Designing a minibinder against the bacterial UPF0102 protein CR982_06325

The target, UPF0102 protein CR982_06325: MDSRALGNIGETKASKYLEAKGFIIVERNYHYSRFSEIDIIAKKGDTYVFVEVKSDFKGNFGDPLLWINNRKIRNISKAAFAYIHKKKINNYNFRFDVITITKVENDFKINHIENSFEPIL

The starting binder, 67 residues long: NEKEARLSKELRERLEEYERMLATMPENTRRFYQPFIRQIKEMLRNGGSAEDLREAIDLLRDLLENQ

A model of the two together, with the target as the first chain:
């Protein structure tokens, strides 16, 4: 299974997790530019949440949060800013979350880290 | 150098224009952008590479044009 297919499985699992938690999935795979995209845009109550999904189906990393770097954060931030302006979203709070999906033996561990980072330049 | 000074002047102009646009937005939206605005101001104060300045300029232009 190629990396794109594995990524799609992770995003689908994250989307279902978010829906089960009462989030509305607004959009998936929003692209601002070749390198600036958001995996999942969701909302709940008065908040829009821009979600980065990280999957480790092979168990190669102990803590997936350690491999999200400032360049990735900048790219996600740019996409979020562009989305808010393009859709003219008003009267909402905004935040960035990370969902990690790790394969542990014959099961999957989903970890939802709220307010994972601030937007940066 | 002259290239960085020119880019800094342009970045300052684009930031002023963008801040005027942000002033028309609700407080929640303005608050979300404050870390981004602060970082651009720090870049202008402390100096940035031509590449960093150009990236910031391009982003501000694109955000302004998507209105």
């Amino acid at each position: 299974m190629d990396s794109r297919a594995l990524g799609n499985i992770g995003e689908t699992k994250a989307s279902k997790y978010l829906e089960a938690k009462g989030f509305i999935i607004v959009e998936r795979n929003y692209h601002y530019s070749r390198f600036s995209e958001i995996d999942i845009i969701a909302k709940k109550g008065d908040t829009y949440v821009f979600v980065e999904v990280k999957s480790d189906f092979k168990g190669n990393f102990g803590d997936p949060l350690l491999w999200i770097n400032n360049r990735k954060i900048r790219n996600i931030s740019k996409a979020a800013f562009a989305y808010i302006h393009k859709k003219k979203i008003n009267n909402y709070n905004f935040r960035f979350d990370v969902i990690t999906i790790t394969k542990v033996e014959n099961d999957f561990k989903i970890n939802h880290i709220e307010n994972s980072f601030e937007p940066i330049l | 150098n002259e290239k960085e000074a020119r880019l800094s002047k342009e970045l300052r102009e684009r930031l002023e224009e963008y801040e005027r646009m942000l002033a028309t937005m609700p407080e929640n939206t303005r608050r979300f952008y404050q870390p981004f605005i602060r970082q651009i101001k720090e870049m202008l104060r402390n100096g940035g590479s031509a590449e960093d300045l150009r990236e910031a300029i391009d982003l501000l232009r694109d955000l302004l044009e998507n209105q």

The site on the target includes a helical stretch from Lys78 to His85, a loop from Ile89 to Tyr92, strand residues Tyr32, Phe50 and Asn93 to Phe96, and a tail from Glu118 to Leu121. All structures and binding effects here are computed predictions, not laboratory measurements. Each variant is compared with the parent sequence, the best design up to that point. The first parent is the starting binder, which the modelling cannot place reliably on the target.

Does Tyr18Leu + Phe36Trp make this a better or a worse binder? A worse one, by prediction. The changes remove an aromatic ring from the binder's first helix and enlarge one in its second. Neither version has a dependable pose, so contacts cannot explain the loss.

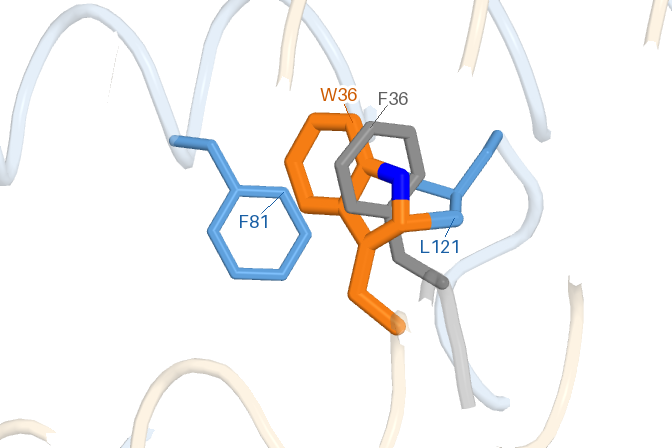
Phe36Trp near target Phe81 and Leu121, with the old side chain gray, the new one orange and target residues blue. The close-ups each come from a single predicted structure, whose polar contacts are dashed; the discussion ignores those that don't recur across predictions.

Gain, loss or no change from Phe36Gly + Gln39Ile + Met43Trp? A predicted loss. All three lie in the second helix, which glycine may loosen, but the binder's placement remains uncertain and no single change can be blamed.

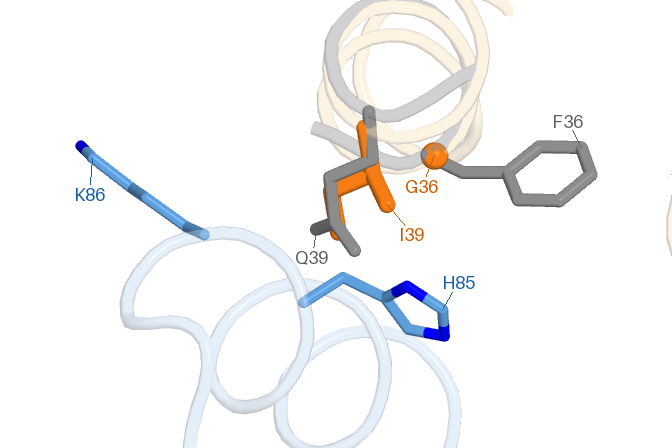
Gln39Ile and Phe36Gly near target His85 and Lys86, with the old binder laid onto the new pose.

Is the Pro26Val variant a gain or a loss for binding? Seemingly a large gain, as modelled. The binder now takes a defined pose. Val26, in the loop before the second helix, rests against target Asn90 and Asn91 and hydrogen-bonds to Asn90 through its own backbone. Proline has no backbone NH and restricts a loop's shape, so replacing it plausibly lets the two loops meet. This variant becomes the parent sequence.

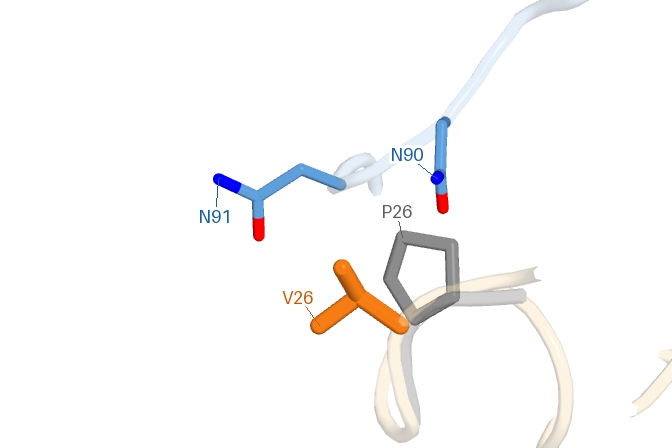
Pro26Val beside target Asn90 and Asn91.

Would Met25Ser + Leu63Ala give a better or a worse binder? A much worse one, the prediction says. In the parent, loop residue Met25 lies against target Asn90, and Leu63 in the third helix covers target Phe81 and Ala82. With both shortened there is no reliable pose, perhaps because too much nonpolar surface is gone.

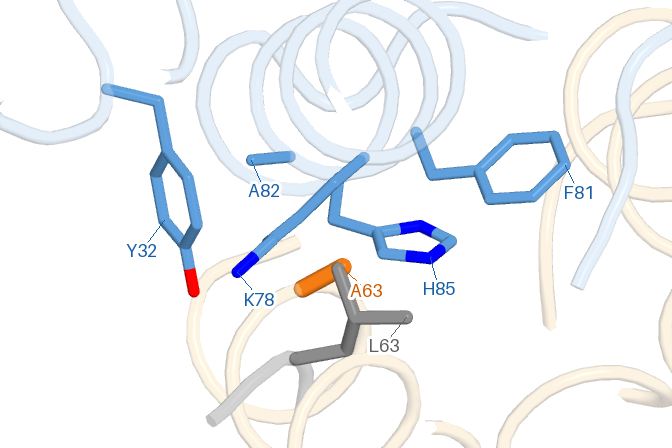
Leu63Ala near target Lys78, Phe81, Ala82 and His85, with the variant laid onto the parent's pose.

Gain, loss or no change from Phe36Met? A computed loss. Methionine still touches target Phe81 and Leu121, but the neighbors shift: binder Pro35 trades target Glu118 for Pro119, binder Phe32 reaches target Ala80, and binder Ala56 leaves Leu121. A rigid ring may fill this hydrophobic space better than a flexible chain.

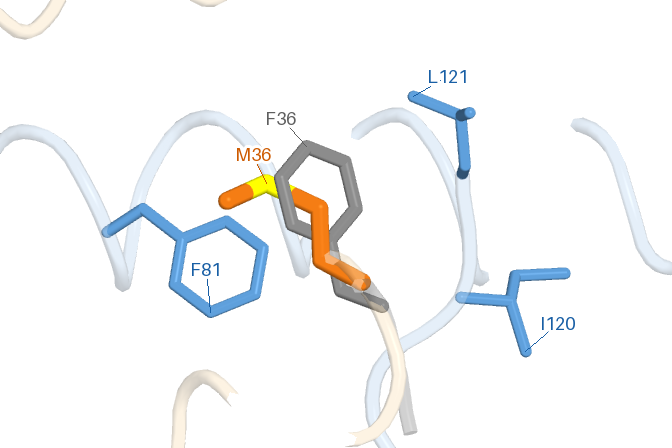
Phe36Met among target Phe81, Ile120 and Leu121.

Does the Tyr18Val + Tyr33Met + Ile40Gly variant gain or lose? It loses heavily in the prediction. Both binder tyrosines lie against target His85 and hydrogen-bond to it in the parent. Val18 has no lasting contact, Met33 keeps only target Phe81, and Gly40 hardly reaches target Leu121, which isoleucine covers. Binder Val26 also loses its bond to target Asn90. A few contacts form elsewhere, but uncovering His85 and Leu121 together probably outweighs them.

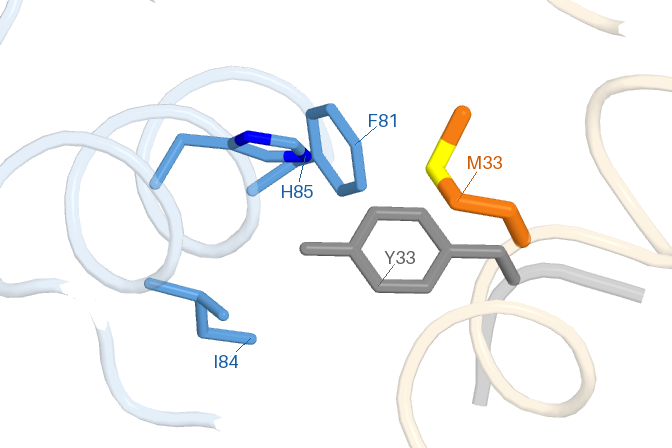
Tyr33Met beside target Phe81, Ile84 and His85.

Does Asn28Gln + Ser49Arg + Glu55Asp make a better or a worse binder? A better one, by prediction. At the start of the second helix, Asn28 hydrogen-bonds to target Asn91; the longer Gln28 instead lies along target Tyr92 and Asn93 and bonds to Asn93. Loop position 49 has no steady contact either way, and position 55 in the third helix gives up only a faint touch on target Arg74. The glutamine's reach is the likeliest explanation, though it is not tested alone. All three changes are carried forward.

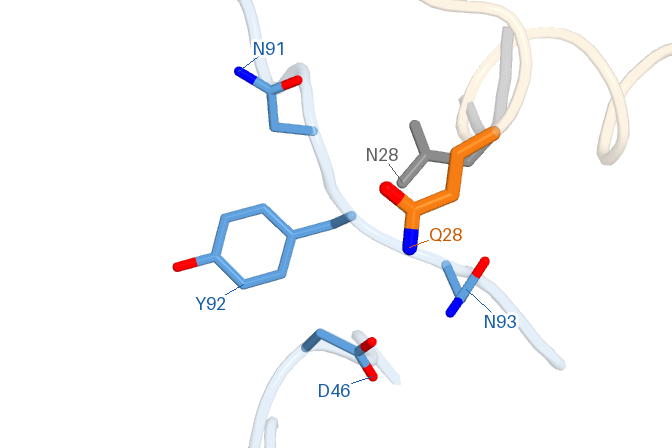
Asn28Gln near target Asn91, Tyr92 and Asn93.

Gain, loss or no change from Leu15Ala + Val26Ser? A predicted gain. Position 15, in the first helix, stays clear of the target. Ser26 keeps the backbone bond to target Asn90 and adds hydrogen bonds to the side chains of Asn90 and Asn91 and the backbone of Asn91. A small hydroxyl-bearing side chain seems well matched to this polar loop, although Ala15 may contribute indirectly. Both changes join the parent sequence.

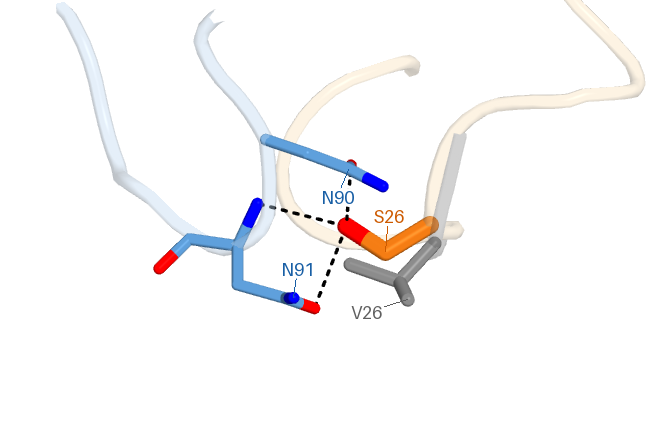
Val26Ser beside target Asn90 and Asn91.

Is the Pro35Asn + Phe36Glu variant a gain or a loss? Seemingly a large loss, as computed. In the parent, Pro35 sits against target Glu118 and Pro119, and Phe36 against target Phe81 and Leu121. The variant has no dependable pose. Burying a charge among hydrophobic groups, close to the acidic Glu118, is a plausible cause, but the asparagine may share the blame.

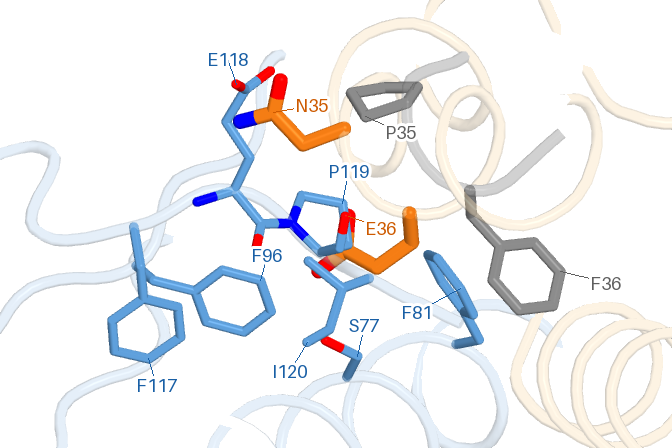
Phe36Glu and Pro35Asn near target Phe81, Glu118 and Pro119, with the variant laid onto the parent's pose.

Does Phe36Met make the current parent a better or a worse binder? A much worse one, by prediction. Methionine again touches target Phe81 and Leu121, and binder Tyr33 gains a bond to the Phe81 backbone. However, binder Ser26, Gln28 and Thr29 lose hydrogen bonds to target Asn91, Asn93 and the Tyr92 backbone, respectively. The ring may help hold the helix where those distant bonds can form.

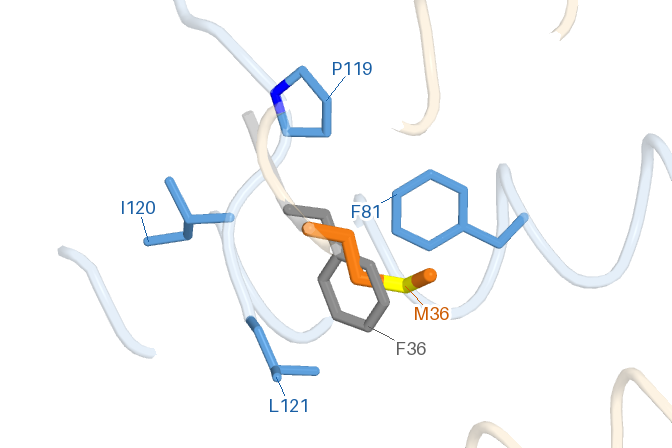
Phe36Met among target Phe81, Pro119 and Leu121.

Gain, loss or no change from Ala56Phe? A large predicted loss. Ala56, in the third helix, fits against target Leu121, whereas the phenylalanine variant cannot be placed with confidence. There is probably no room for a ring, even beside a hydrophobic partner.

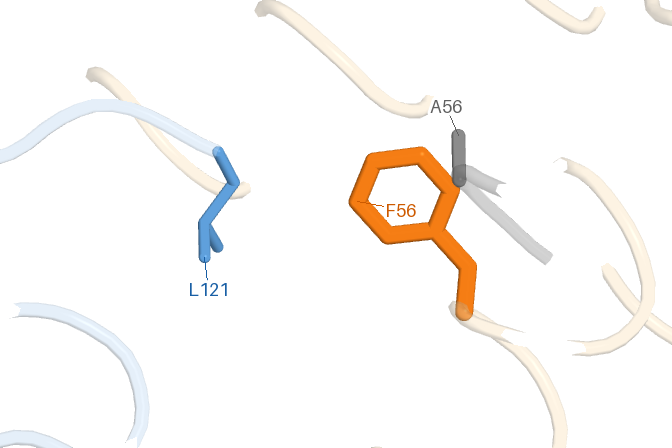
Ala56Phe beside target Leu121.

Does the Met25Ser + Thr29Leu variant gain or lose? It loses heavily in the modelling. Thr29, in the second helix, hydrogen-bonds to target Asn90 and the backbones of Asn91 and Tyr92 while touching Phe94. Leucine has no hydroxyl and keeps only the Phe94 contact. Ser25 merely grazes target Asn90, where methionine also brushes Ile84, His85 and Ile89. Binder Ser26 and Gln28 lose bonds too, suggesting a weakened polar network that new contacts elsewhere cannot replace.

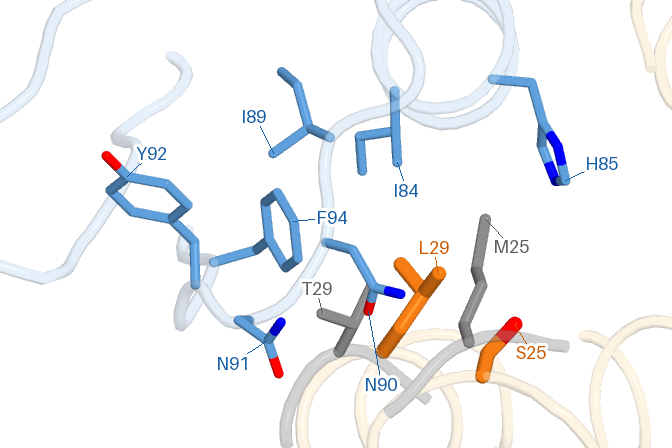
Thr29Leu and Met25Ser near target Ile84, Asn90, Tyr92 and Phe94.

Would Gln28Phe give a better or a worse binder? A much worse one, the prediction says. Phenylalanine cannot reproduce the glutamine's hydrogen bond to target Asn93, and no reliable pose remains. This spot appears to suit a slender polar side chain, despite the aromatic target Tyr92 nearby.

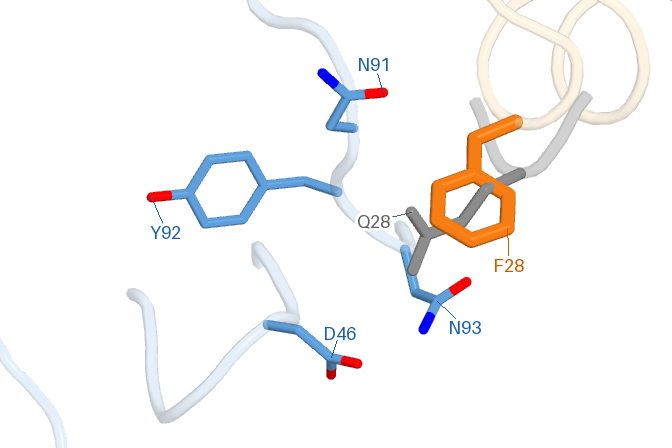
Gln28Phe near target Asn91, Tyr92 and Asn93.

Gain, loss or no change from Met25Ser alone? A large computed loss. The binder's placement becomes uncertain, although Met25 only brushes target Ile84, His85, Ile89 and Asn90. Such light contacts do not explain the result, and a pose survives when Thr29Leu accompanies this change. Methionine may support the binder's own loop.

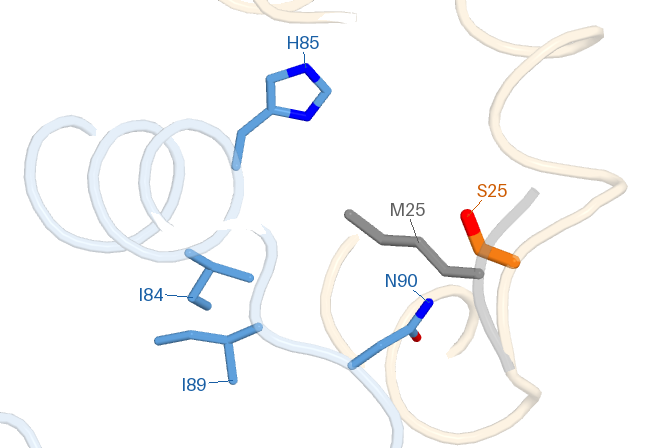
Met25Ser near target Ile84, His85, Ile89 and Asn90.

Is the Phe32Tyr variant a gain or a loss? Seemingly a large loss, as modelled. Binder Phe32 projects from the second helix into a pocket of target Phe50, Ala80, Phe81, Ile84, Phe94, Phe96 and Pro119. With tyrosine, no dependable pose is found. The added hydroxyl probably lacks both space and a hydrogen-bond partner there.

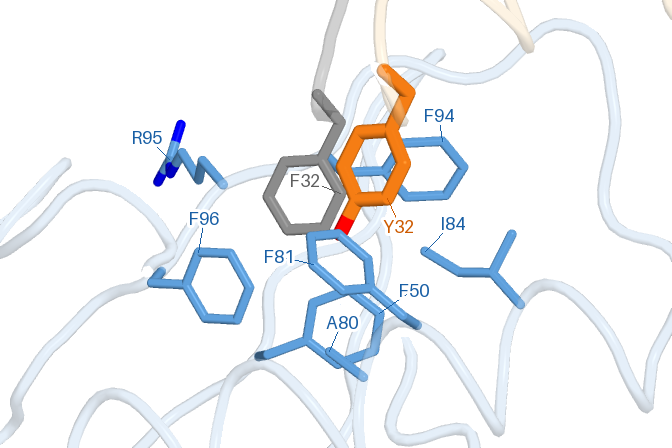
Phe32Tyr among target Phe50, Phe81, Ile84, Phe94 and Phe96.

Does Thr29Leu + Tyr33Phe make a better or a worse binder? A worse one, by prediction. Leu29 again keeps only target Phe94. Phe33 still covers target Phe81, Ile84 and His85 but cannot hydrogen-bond to His85. Binder Ser26 and Gln28 also lose bonds. Retained ring packing and a new salt bridge from binder Arg38 to target Glu118 may cushion the loss.

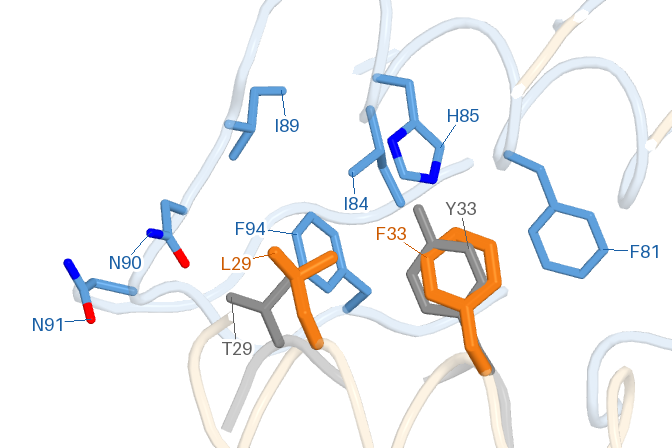
Thr29Leu and Tyr33Phe near target Phe81, His85, Asn90 and Phe94.

Gain, loss or no change from Thr29Leu + Phe36Met + Leu63Ala? A large predicted loss. The threonine's hydrogen bonds disappear, Met36 keeps the same partners as the ring, and Ala63 touches target Phe81 but no longer Ala82. Bonds to target Asn91 and Asn93 from binder Ser26 and Gln28 go as well. Polar and nonpolar fit both seem to suffer, and the shares cannot be separated.

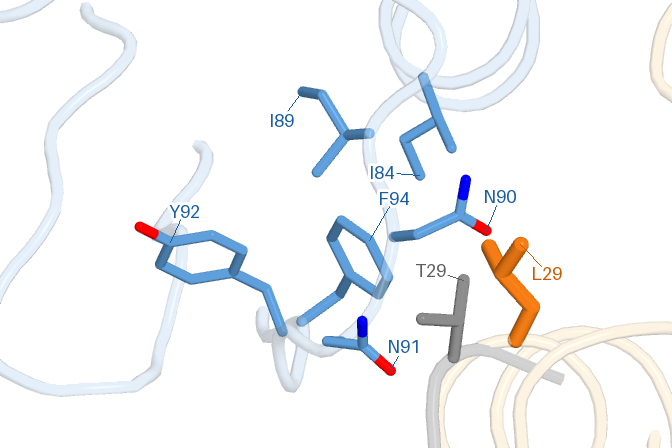
Thr29Leu near target Asn90, Asn91, Tyr92 and Phe94.

Does the Ser26Gln variant gain or lose? It loses heavily in the prediction. Glutamine still touches target Asn90 and Asn91 but makes none of the serine's hydrogen bonds, and binder Gln28 loses its bond to target Asn93. Polarity alone seems insufficient: the longer side chain probably keeps the loops from fitting closely.

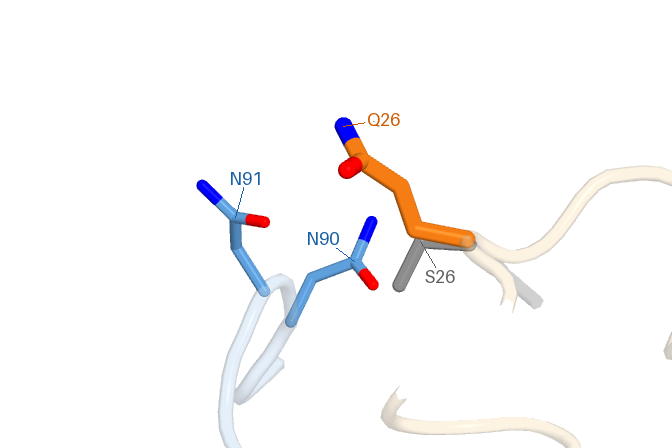
Ser26Gln beside target Asn90 and Asn91.

Would Thr29Leu + Asp62Ile give a better or a worse binder? A much worse one, as computed. Asp62, in the third helix, forms a salt bridge with target Lys78; isoleucine gives this up to lean on target Tyr32. Leu29 lacks the threonine's bonds, and binder Ser26 loses its bonds to target Asn90 and the Asn91 backbone made through main-chain atoms. Nonpolar contact appears a poor substitute for these polar pairings.

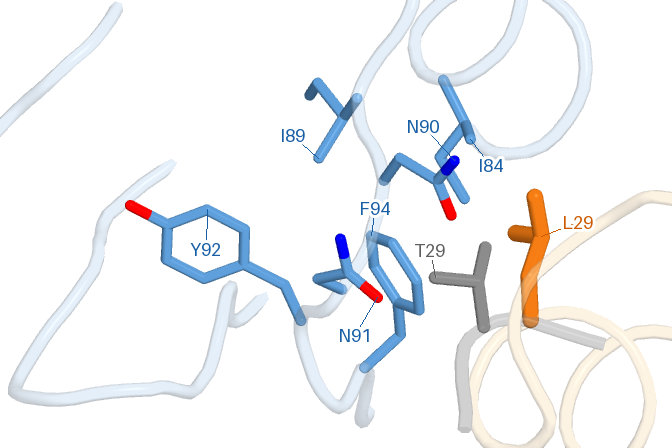
Thr29Leu near target Ile89, Asn90, Tyr92 and Phe94.

The best design overall carries Leu15Ala + Pro26Ser + Asn28Gln + Ser49Arg + Glu55Asp. It has a confidently modelled interface and is predicted to bind far better than the starting binder.

Its sequence: NEKEARLSKELRERAEEYERMLATMSEQTRRFYQPFIRQIKEMLRNGGRAEDLRDAIDLLRDLLENQ

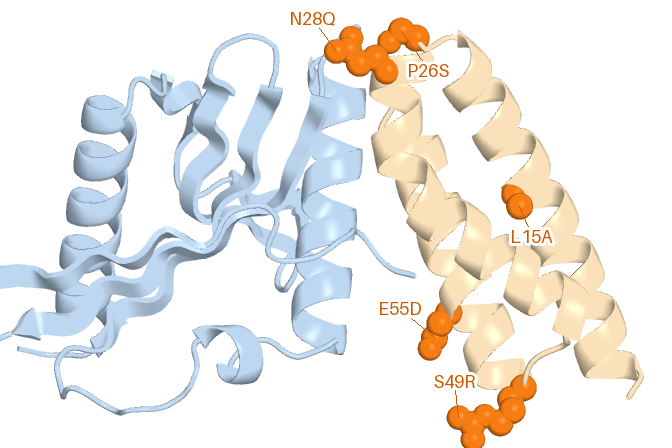
The final complex, with the target pale blue, the binder pale orange and side chains that differ from the start as orange spheres.

What does this target want from a binder? The predictions favor a hydrophobic center, with binder Phe32 in the aromatic pocket and Phe36 against target Phe81 and Leu121. A small Ala56, together with Ile40 and Gln39, surrounds Leu121, while Leu63 covers target Phe81 and Ala82. Binder Tyr18 and Tyr33 offer rings and hydrogen bonds to target His85, and Asp62 offers a negative charge to target Lys78. Along target Asn90 to Asn93, the favored binder side chains are polar and of the right length: a short Ser26, a longer Gln28 and the hydroxyl-bearing Thr29.

On their own, the predictions disfavor proline or glutamine at binder position 26, serine at 25, phenylalanine at 28 or 56, tyrosine at 32 and methionine at 36. Every variant with leucine at 29 also fares worse, but that evidence, like the case for Tyr18, Tyr33, Gln39, Ile40, Asp62 and Leu63, comes only from combined changes.